The target was the chromosome partitioning protein ParA from Hyphomicrobiales: MIGFPKFGGGGNGSAPRTRVLALANQKGGVGKTTTAINLGTALAAVGERVLIIDLDPQGNASTGVGAEDRTVSTFEVMSGTGTLKDARFQTTVPGLTISPATIDLMAFERETGMASGRHYRLRDAIAAMTAAEDPEERTTYVLIDCRRA

Our starting point was a 93-residue minibinder: QKKREKRLKIAKMLKDTLDIYFDRINENGDDDVFIIEFPGDPDGDDDDFFFSFLMAILKIIDDPLRRKRLDRVIIIDDDFMDKAFKIARKLLQ

The predicted pose of the binder on its target:
């Protein structure tokens, strides 16, 4: 009974790859936050399915796209208590979604002092999300709005 | 109207350029992570800064001399910004 040719693409799937782009600010500033929103909007306008992961505790990207109620947020994803599917907030731009930030992300800034630890948590969360998505609706771009590394 | 059409044209060029860039990274079998580091926003929240940045990605990624070995990290410095503004002016006309 295994085999989901209509469902899973049968190992010959033509589903778009999920591409991950991290935006980091070398000296701290707001330019990268505007870039994440504008880049995400531009990619969505040309047919990509975009998720912004707001990893900045100040949450400027999240506020900029109107994600004000953040019951499940990037904090819960990083803590292992929520998923990107649950944190995902649909913006007013078709094809553009966001996992919003809260100030609680400050907890990870000093956890072990490792930016690489945050990278692996997000990588695993992204992989879990895309593995669960239907191929035709799979997220094609993930934009990570990082605080200064 | 014309501003919106130019922005969509630029967005399509950006997508096509990013597709080429990620295809080269994926040929090596590595993960699909690309890092862009900003020096900060010298002009603040201007849309022209955003499009200058995207145009610089387009031009630098499409440079034949850089296509052999493309790093996963692009650093936006003053020289990069100067190139980006020149390219952006041509595309926004």
């Amino acid at each position: 009974m295994i085999g989901f040719p209509k469902f899973g693409g049968g190992g010959n799937g033509s589903a778009p790859r999920t591409r991950v782009l991290a935006l980091a600010n070398q000296k701290g500033g707001v330019g990268k936050t505007t870039t994440a929103i504008n880049l995400g909007t531009a990619l969505a306008a040309v047919g990509e399915r975009v998720l912004i992961i707001d990893l900045d505790p100040q949450g400027n990207a999240s506020t900029g796209v109107g994600a004000e109620d953040r019951t499940v947020s990037t904090f819960e994803v990083m803590s292992g208590t929520g998923t990107l599917k649950d944190a995902r907030f649909q913006t007013t731009v078709p094809g553009l979604t966001i996992s919003p930030a809260t100030i609680d992300l400050m907890a990870f800034e000093r956890e072990t002092g490792m930016a690489s630890g945050r990278h692996y948590r997000l990588r695993d969360a992204i992989a879990a999300m895309t593995a669960a998505e239907d191929p035709e609706e799979r997220t094609t771009y993930v934009l990570i709005d990082c605080r200064r590394a | 109207q014309k501003k919106r059409e130019k922005r969509l044209k630029i967005a399509k060029m950006l997508k096509d350029t990013l597709d080429i860039y990620f295809d080269r990274i994926n040929e090596n079998g590595d993960d699909d992570v690309f890092i862009i580091e900003f020096p900060g926003d010298p002009d603040g929240d201007d849309d022209d800064f955003f499009f200058s940045f995207l145009m610089a990605i387009l031009k630098i990624i499409d440079d034949p001399l850089r296509r052999k070995r493309l790093d996963r990290v692009i650093i936006i410095d003053d020289d990069f910004m100067d190139k980006a503004f020149k390219i952006a002016r041509k595309l926004l006309q």

At the site, binder F34, I36 and F38 formed backbone hydrogen bonds along the target's stretch from V20 to Q26, pairing strand with strand. The binder's first helix lay against target R19, A42, V46, E48 and Y141, and its second helix set F50 against target T35, N38 and L39. Every structure here was modelled, and every outcome predicted rather than measured.

We began with the binder mutations F22W/E37W/P39A/F50Y, and the predicted binding call was a loss. Binder F22 had rested on target R19, and F50 on a target helix, but this candidate could not be placed reliably. The larger rings may have crowded those spots, though no single mutation could be blamed.

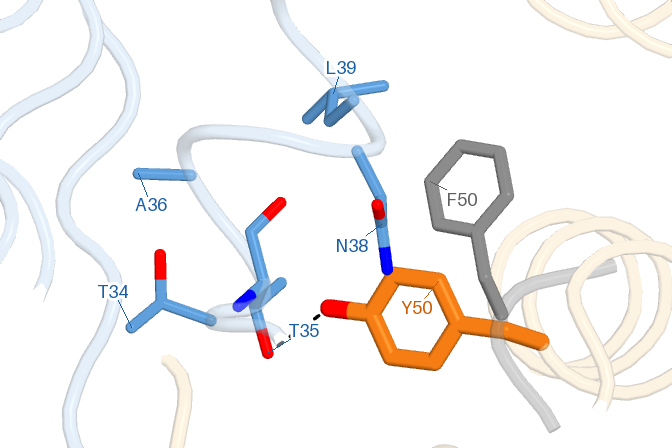
F50Y beside target T34, T35, A36, N38 and L39, with the old side chain gray, the new one orange and target residues blue. Only one of the repeated predictions is pictured each time, with dashes for its possible hydrogen bonds; the discussion ignores those that don't recur across predictions.

Following L14I/L18A/D31E/F34W, the complex showed impaired predicted binding, with no trustworthy arrangement. Binder L18 had touched target Y141, and binder F34 target L21. Alanine was perhaps too short for the first contact, or tryptophan too bulky for the second.

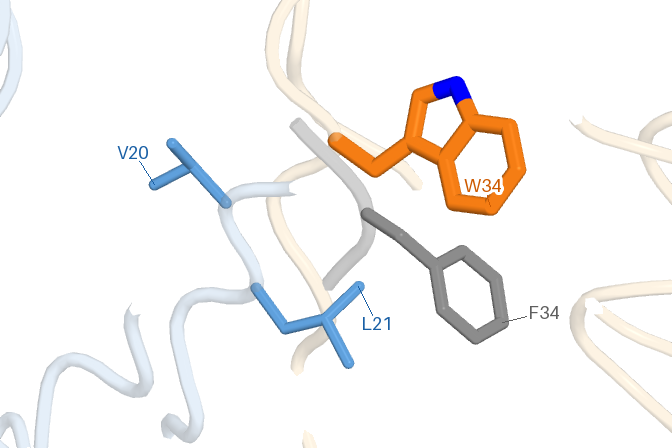
F34W beside target V20 and L21.

What K15M/N26K/I35E/F50P produced was weaker predicted binding, again without a dependable pose. Methionine could not keep binder K15's salt bridge to target E48, and proline, lacking a backbone amide hydrogen, may have disturbed the binder's second helix. We stayed with the starting design.

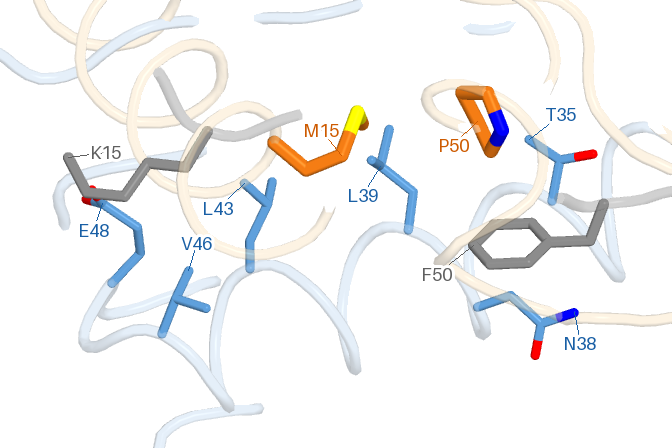
K15M/F50P laid onto the earlier pose, with target T35, N38, L39, L43, V46 and E48.

In the F34L/G44E candidate, the modelled interaction was greatly strengthened, making this the best design so far. Leucine kept the backbone bonds to target V20 and A22 and the packing on L21, while binder E44 made no lasting contact. Binder D19 and F22 both gained contact with target Y141, although binder I36 left target L23. A smaller hydrophobic side chain may have let the neighbouring helix settle, but the two mutations were never separated.

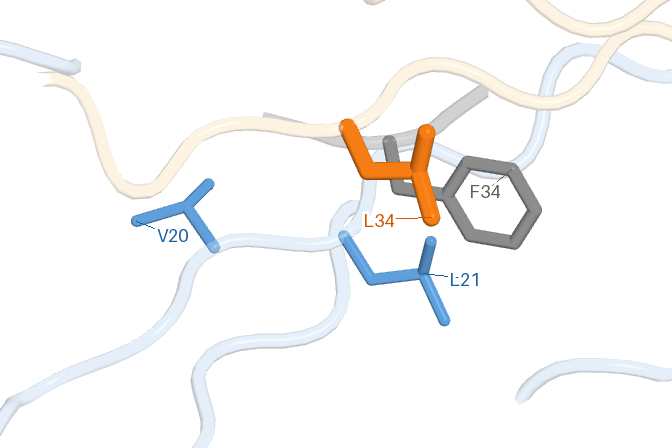
F34L beside target V20 and L21.

What F22L/L34I/F53Y/R69Y did, basically, was reduce predicted binding sharply. Binder I34 kept the strand pairing but no longer leaned on target L21, perhaps because isoleucine branches closer to the backbone. Binder L22 reached target L21 but gave up V20 and Y141, and binder Y53 lost phenylalanine's contact with target L39.

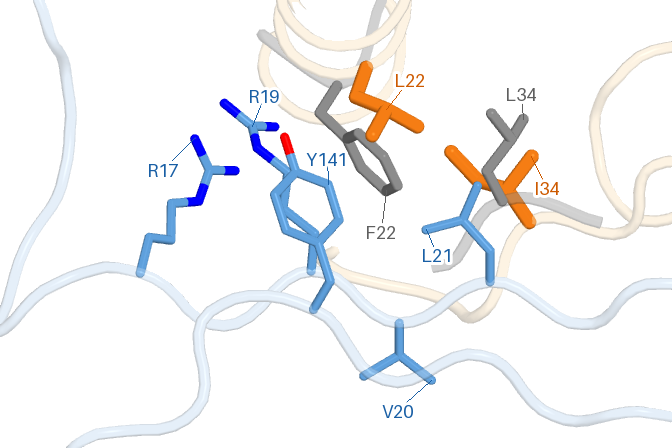
F22L/L34I among target R17, R19, V20, L21 and Y141.

With D32R/E37Y/F50M/R69I, computed binding went down a long way. Reversing the charge at binder position 32 removed a salt bridge to target R17, along with the backbone bond to target V20. Binder Y37 lay against target A24, Q26 and A149, but lacked glutamate's salt bridge to target R148. Acids plausibly suited these arginine-bearing surfaces better.

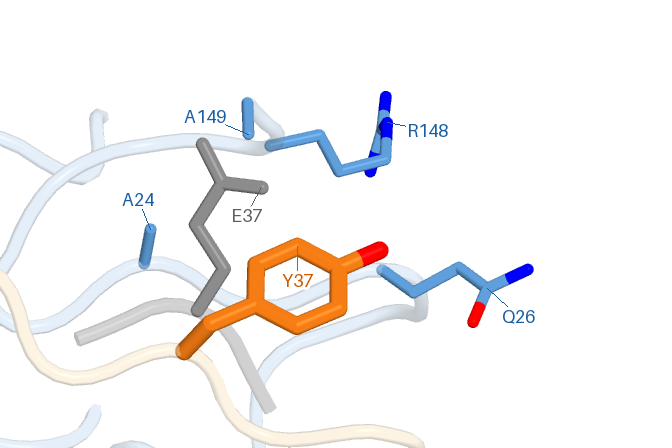
E37Y with target A24, Q26, R148 and A149.

The predicted call for D19E/I35M/D45L/F49L was essentially no change. Binder M35 kept its contacts with target A22 and M114 and added A149. Binder E19, however, lost aspartate's bonds to target R19 and Y141 and sat near the target's like-charged E48. Gains and losses may have cancelled, and none of these mutations was kept.

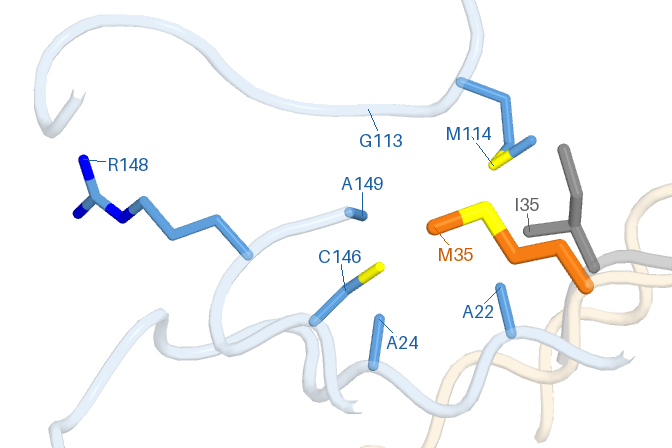
I35M among target residues including A22, M114 and A149.

Following D19N/I36R, the complex showed severely impaired predicted binding and a different pose. Binder I36 had paired with target A22 and A24 and nestled against L21, while binder D19 had bonded to target R19 and Y141. Neither replacement held on to the target. A long, charged arginine probably suited that hydrophobic stretch poorly.

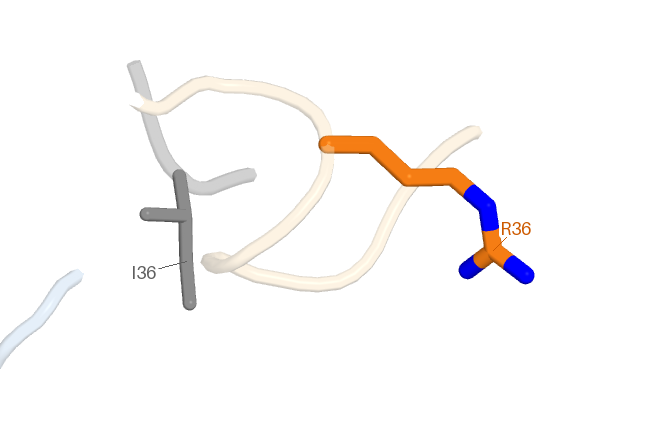
I36R, with the old binder laid onto the new pose and no target residue near enough to draw.

What K15R/D30Y produced was practically unaltered predicted binding, so it was set aside. Arginine, also long and positive, reproduced lysine's packing on target L43, V46 and E48 and its salt bridge. Binder position 30 stayed out of steady contact.

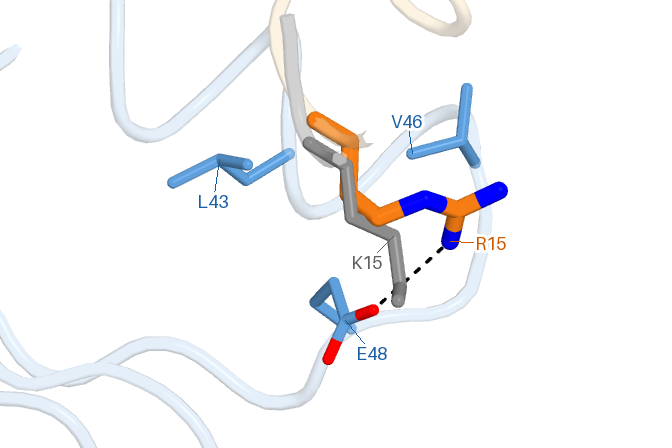
K15R beside target L43, V46 and E48.

In the K15P/I36V candidate, the modelled interaction was greatly weakened, and no convincing placement emerged. Proline could not form the salt bridge to target E48 and may have distorted the binder's first helix, while valine offered less side chain to target L21.

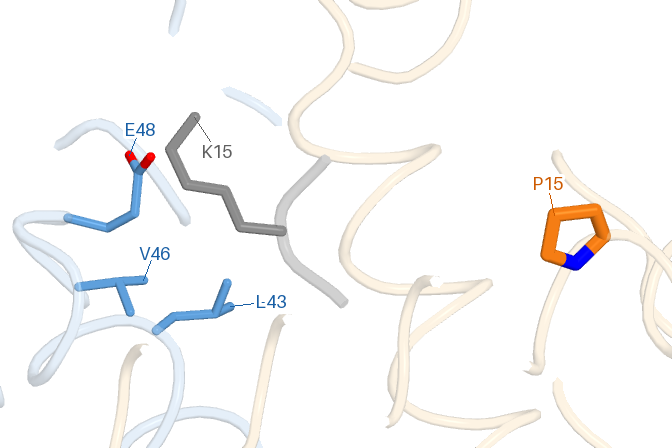
K15P laid onto the earlier pose, with target L43, V46 and E48.

What V33I/G40A/P64K/R72N did was boost predicted binding, and all four mutations entered the best design so far. Binder V33 had touched target V20; the larger isoleucine also reached target F7 and H119. Binder A40 only grazed the target, and K64 and N72 made no lasting contact. The pose shifted, with binder P39 gaining a backbone bond to target K27 as binder D32 lost its own to target V20. Fuller packing at position 33 was a plausible contributor, though it was not tested alone.

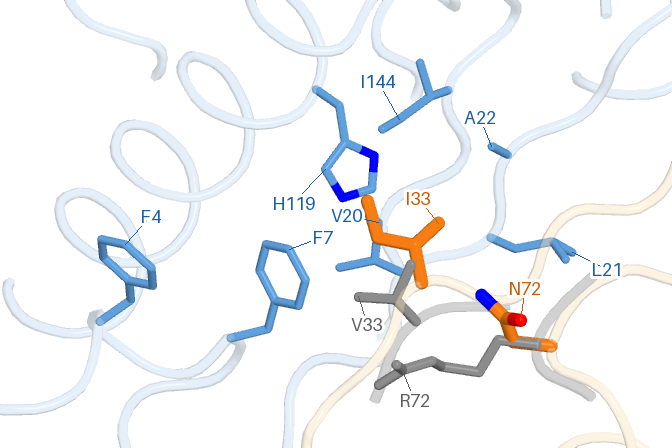
V33I/R72N with target residues including F7, V20 and H119.

What happened to computed binding with D31E/P39D/F53Y/D78R was that it went down. Target K27 lost both its backbone bond to binder P39 and its salt bridge to binder D78, and now faced a positive arginine. Binder E31 also dropped the salt bridge to target R17, whereas binder Y53 still touched target T35.

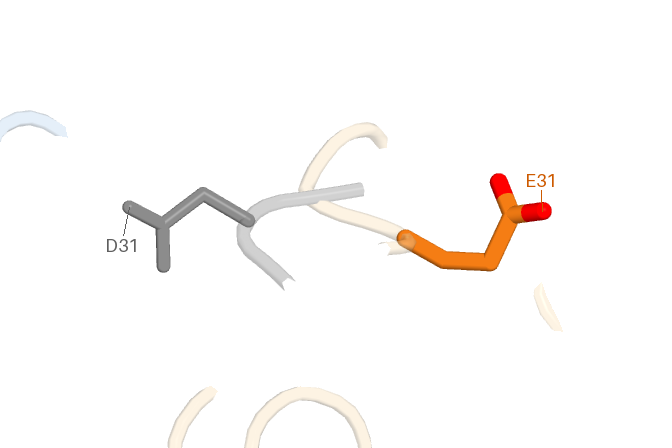
D31E, with the old binder laid onto the new pose and no target residue within drawing range.

The predicted call for K15E/L54M was a large loss, with the binder's placement left uncertain. Glutamate put a negative charge where lysine had paired with target E48, so repulsion was a likely cause. Still, binder L54 had lain against target N38 and L39, and its replacement may also have mattered.

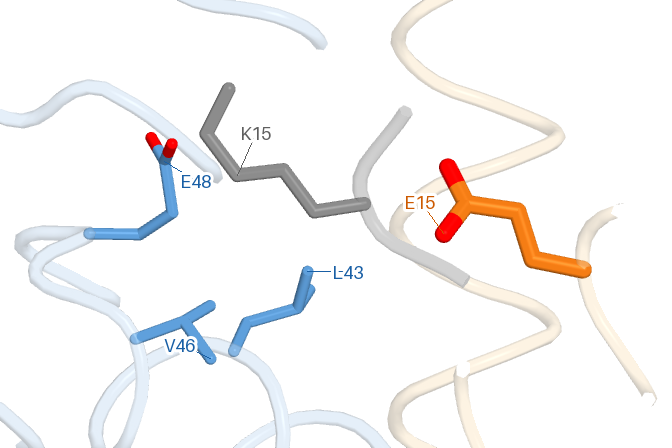
K15E laid onto the earlier pose, with target L43, V46 and E48.

Following K15R/P42L, the complex showed roughly unchanged predicted binding, and neither mutation was retained. Arginine kept the salt bridge to target E48 and added a hydrogen bond to the backbone of target V46. Binder L42 made no steady contact, and in the shifted pose binder P39 and D41 lost bonds to target K27 and N25, possibly offsetting that gain.

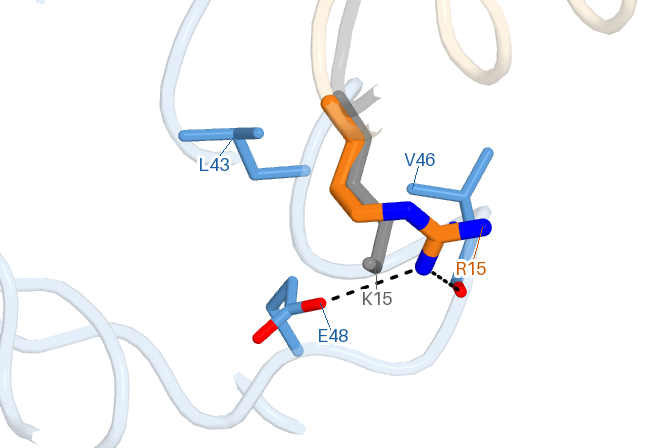
K15R with target L43, V46 and E48.

What P39N/K86E produced was weaker predicted binding. Binder position 86 had no steady contact before or after, while N39 merely brushed target Q26 and K27, losing proline's backbone bond. The pose moved, and binder D41 lost contacts with target N25, T34 and T35. Proline's rigid ring may have been holding this loop in shape.

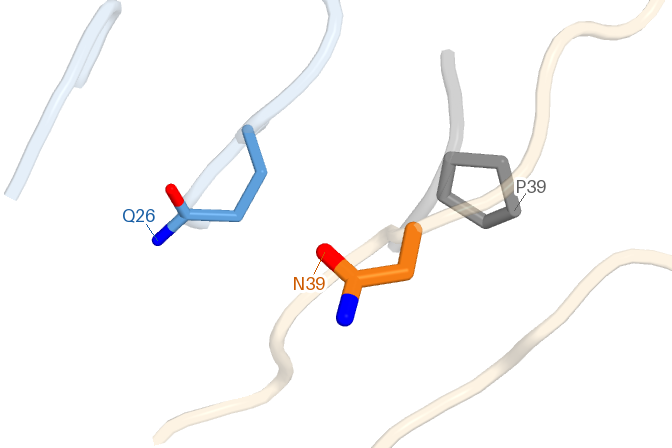
P39N beside target Q26.

In the K15V/N26E candidate, the modelled interaction was strengthened, and it became the best design so far. Valine still touched target E48, without a salt bridge, and binder E26 only skimmed target K6, so the mutated residues' own contacts did not explain the gain. Elsewhere, binder L8 and A11 gained packing on target V46, and binder D32 paired with target R123. A shorter side chain perhaps let the helix reseat itself.

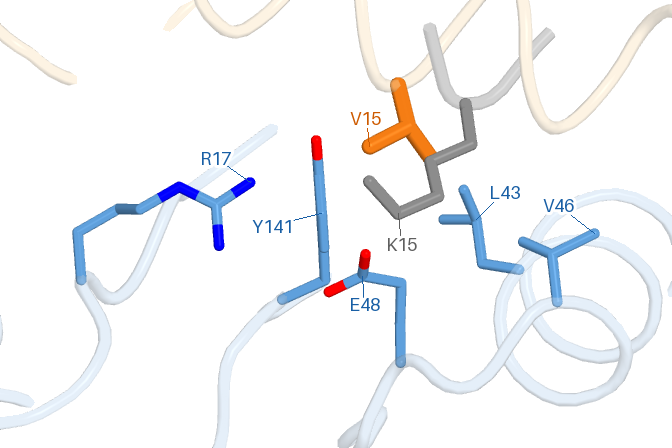
K15V among target R17, L43, V46, E48 and Y141.

What L8K/P39N did was reduce predicted binding. Binder K8 kept target V46 but lost A45. Binder N39 rested on target Q26 without proline's backbone bonds to Q26 and K27, and as the pose shifted, binder F38 lost its packing on target L23 and A24. This again suggested a role for proline, though it was never changed alone.

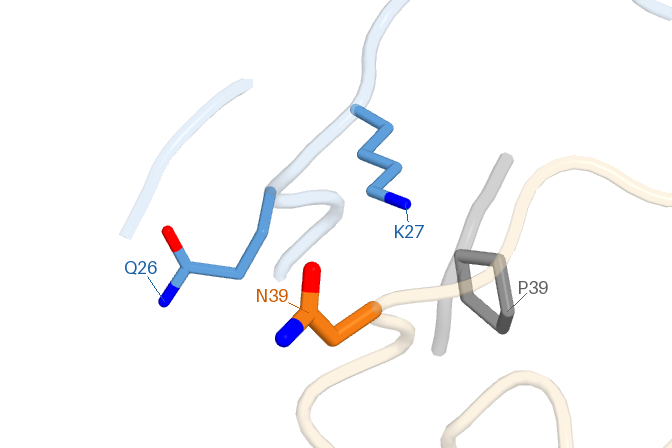
P39N beside target Q26 and K27.

The best design overall carried K15V/N26E/V33I/F34L/G40A/G44E/P64K/R72N, had a confidently modelled interface, and was predicted to bind far better than the start: QKKREKRLKIAKMLVDTLDIYFDRIEENGDDDILIIEFPADPDEDDDDFFFSFLMAILKIIDDKLRRKRLDNVIIIDDDFMDKAFKIARKLLQ

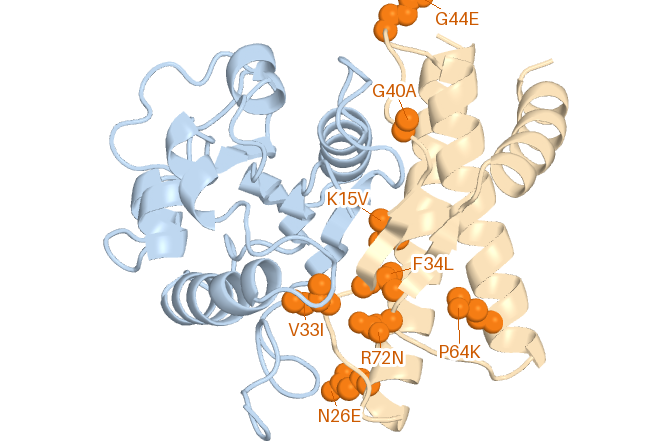
The whole final complex, with the target pale blue, the binder pale orange and side chains that differ from the start as orange spheres.

So what did this target want? The predictions favored a binder strand paired with target V20 through Q26 and lined with hydrophobic side chains: binder I33 at its entrance, then L34, I35, I36 and F38. Beyond it, they favored binder P39 against target Q26 and K27, and binder D41 hydrogen bonding to target N25 and T35.

Around that strand, they favored nonpolar helix faces, with binder L8 and A11 on target V46, L18 on target Y141, F22 on target R19 and L21, and F50 and F53 on the helix bearing target T35 and L39. Acids met the positive charges: binder D23 at target R19, D31 and D32 at target R123, and D78 at target K27. Binder position 15 accepted lysine, arginine or valine, so its salt bridge was dispensable.

With the caution that mutations always came in groups, the predictions argued against glutamate or proline at binder position 15, arginine at 32, 36 or 78, tryptophan or isoleucine at 34, and replacing F22, P39 or F50.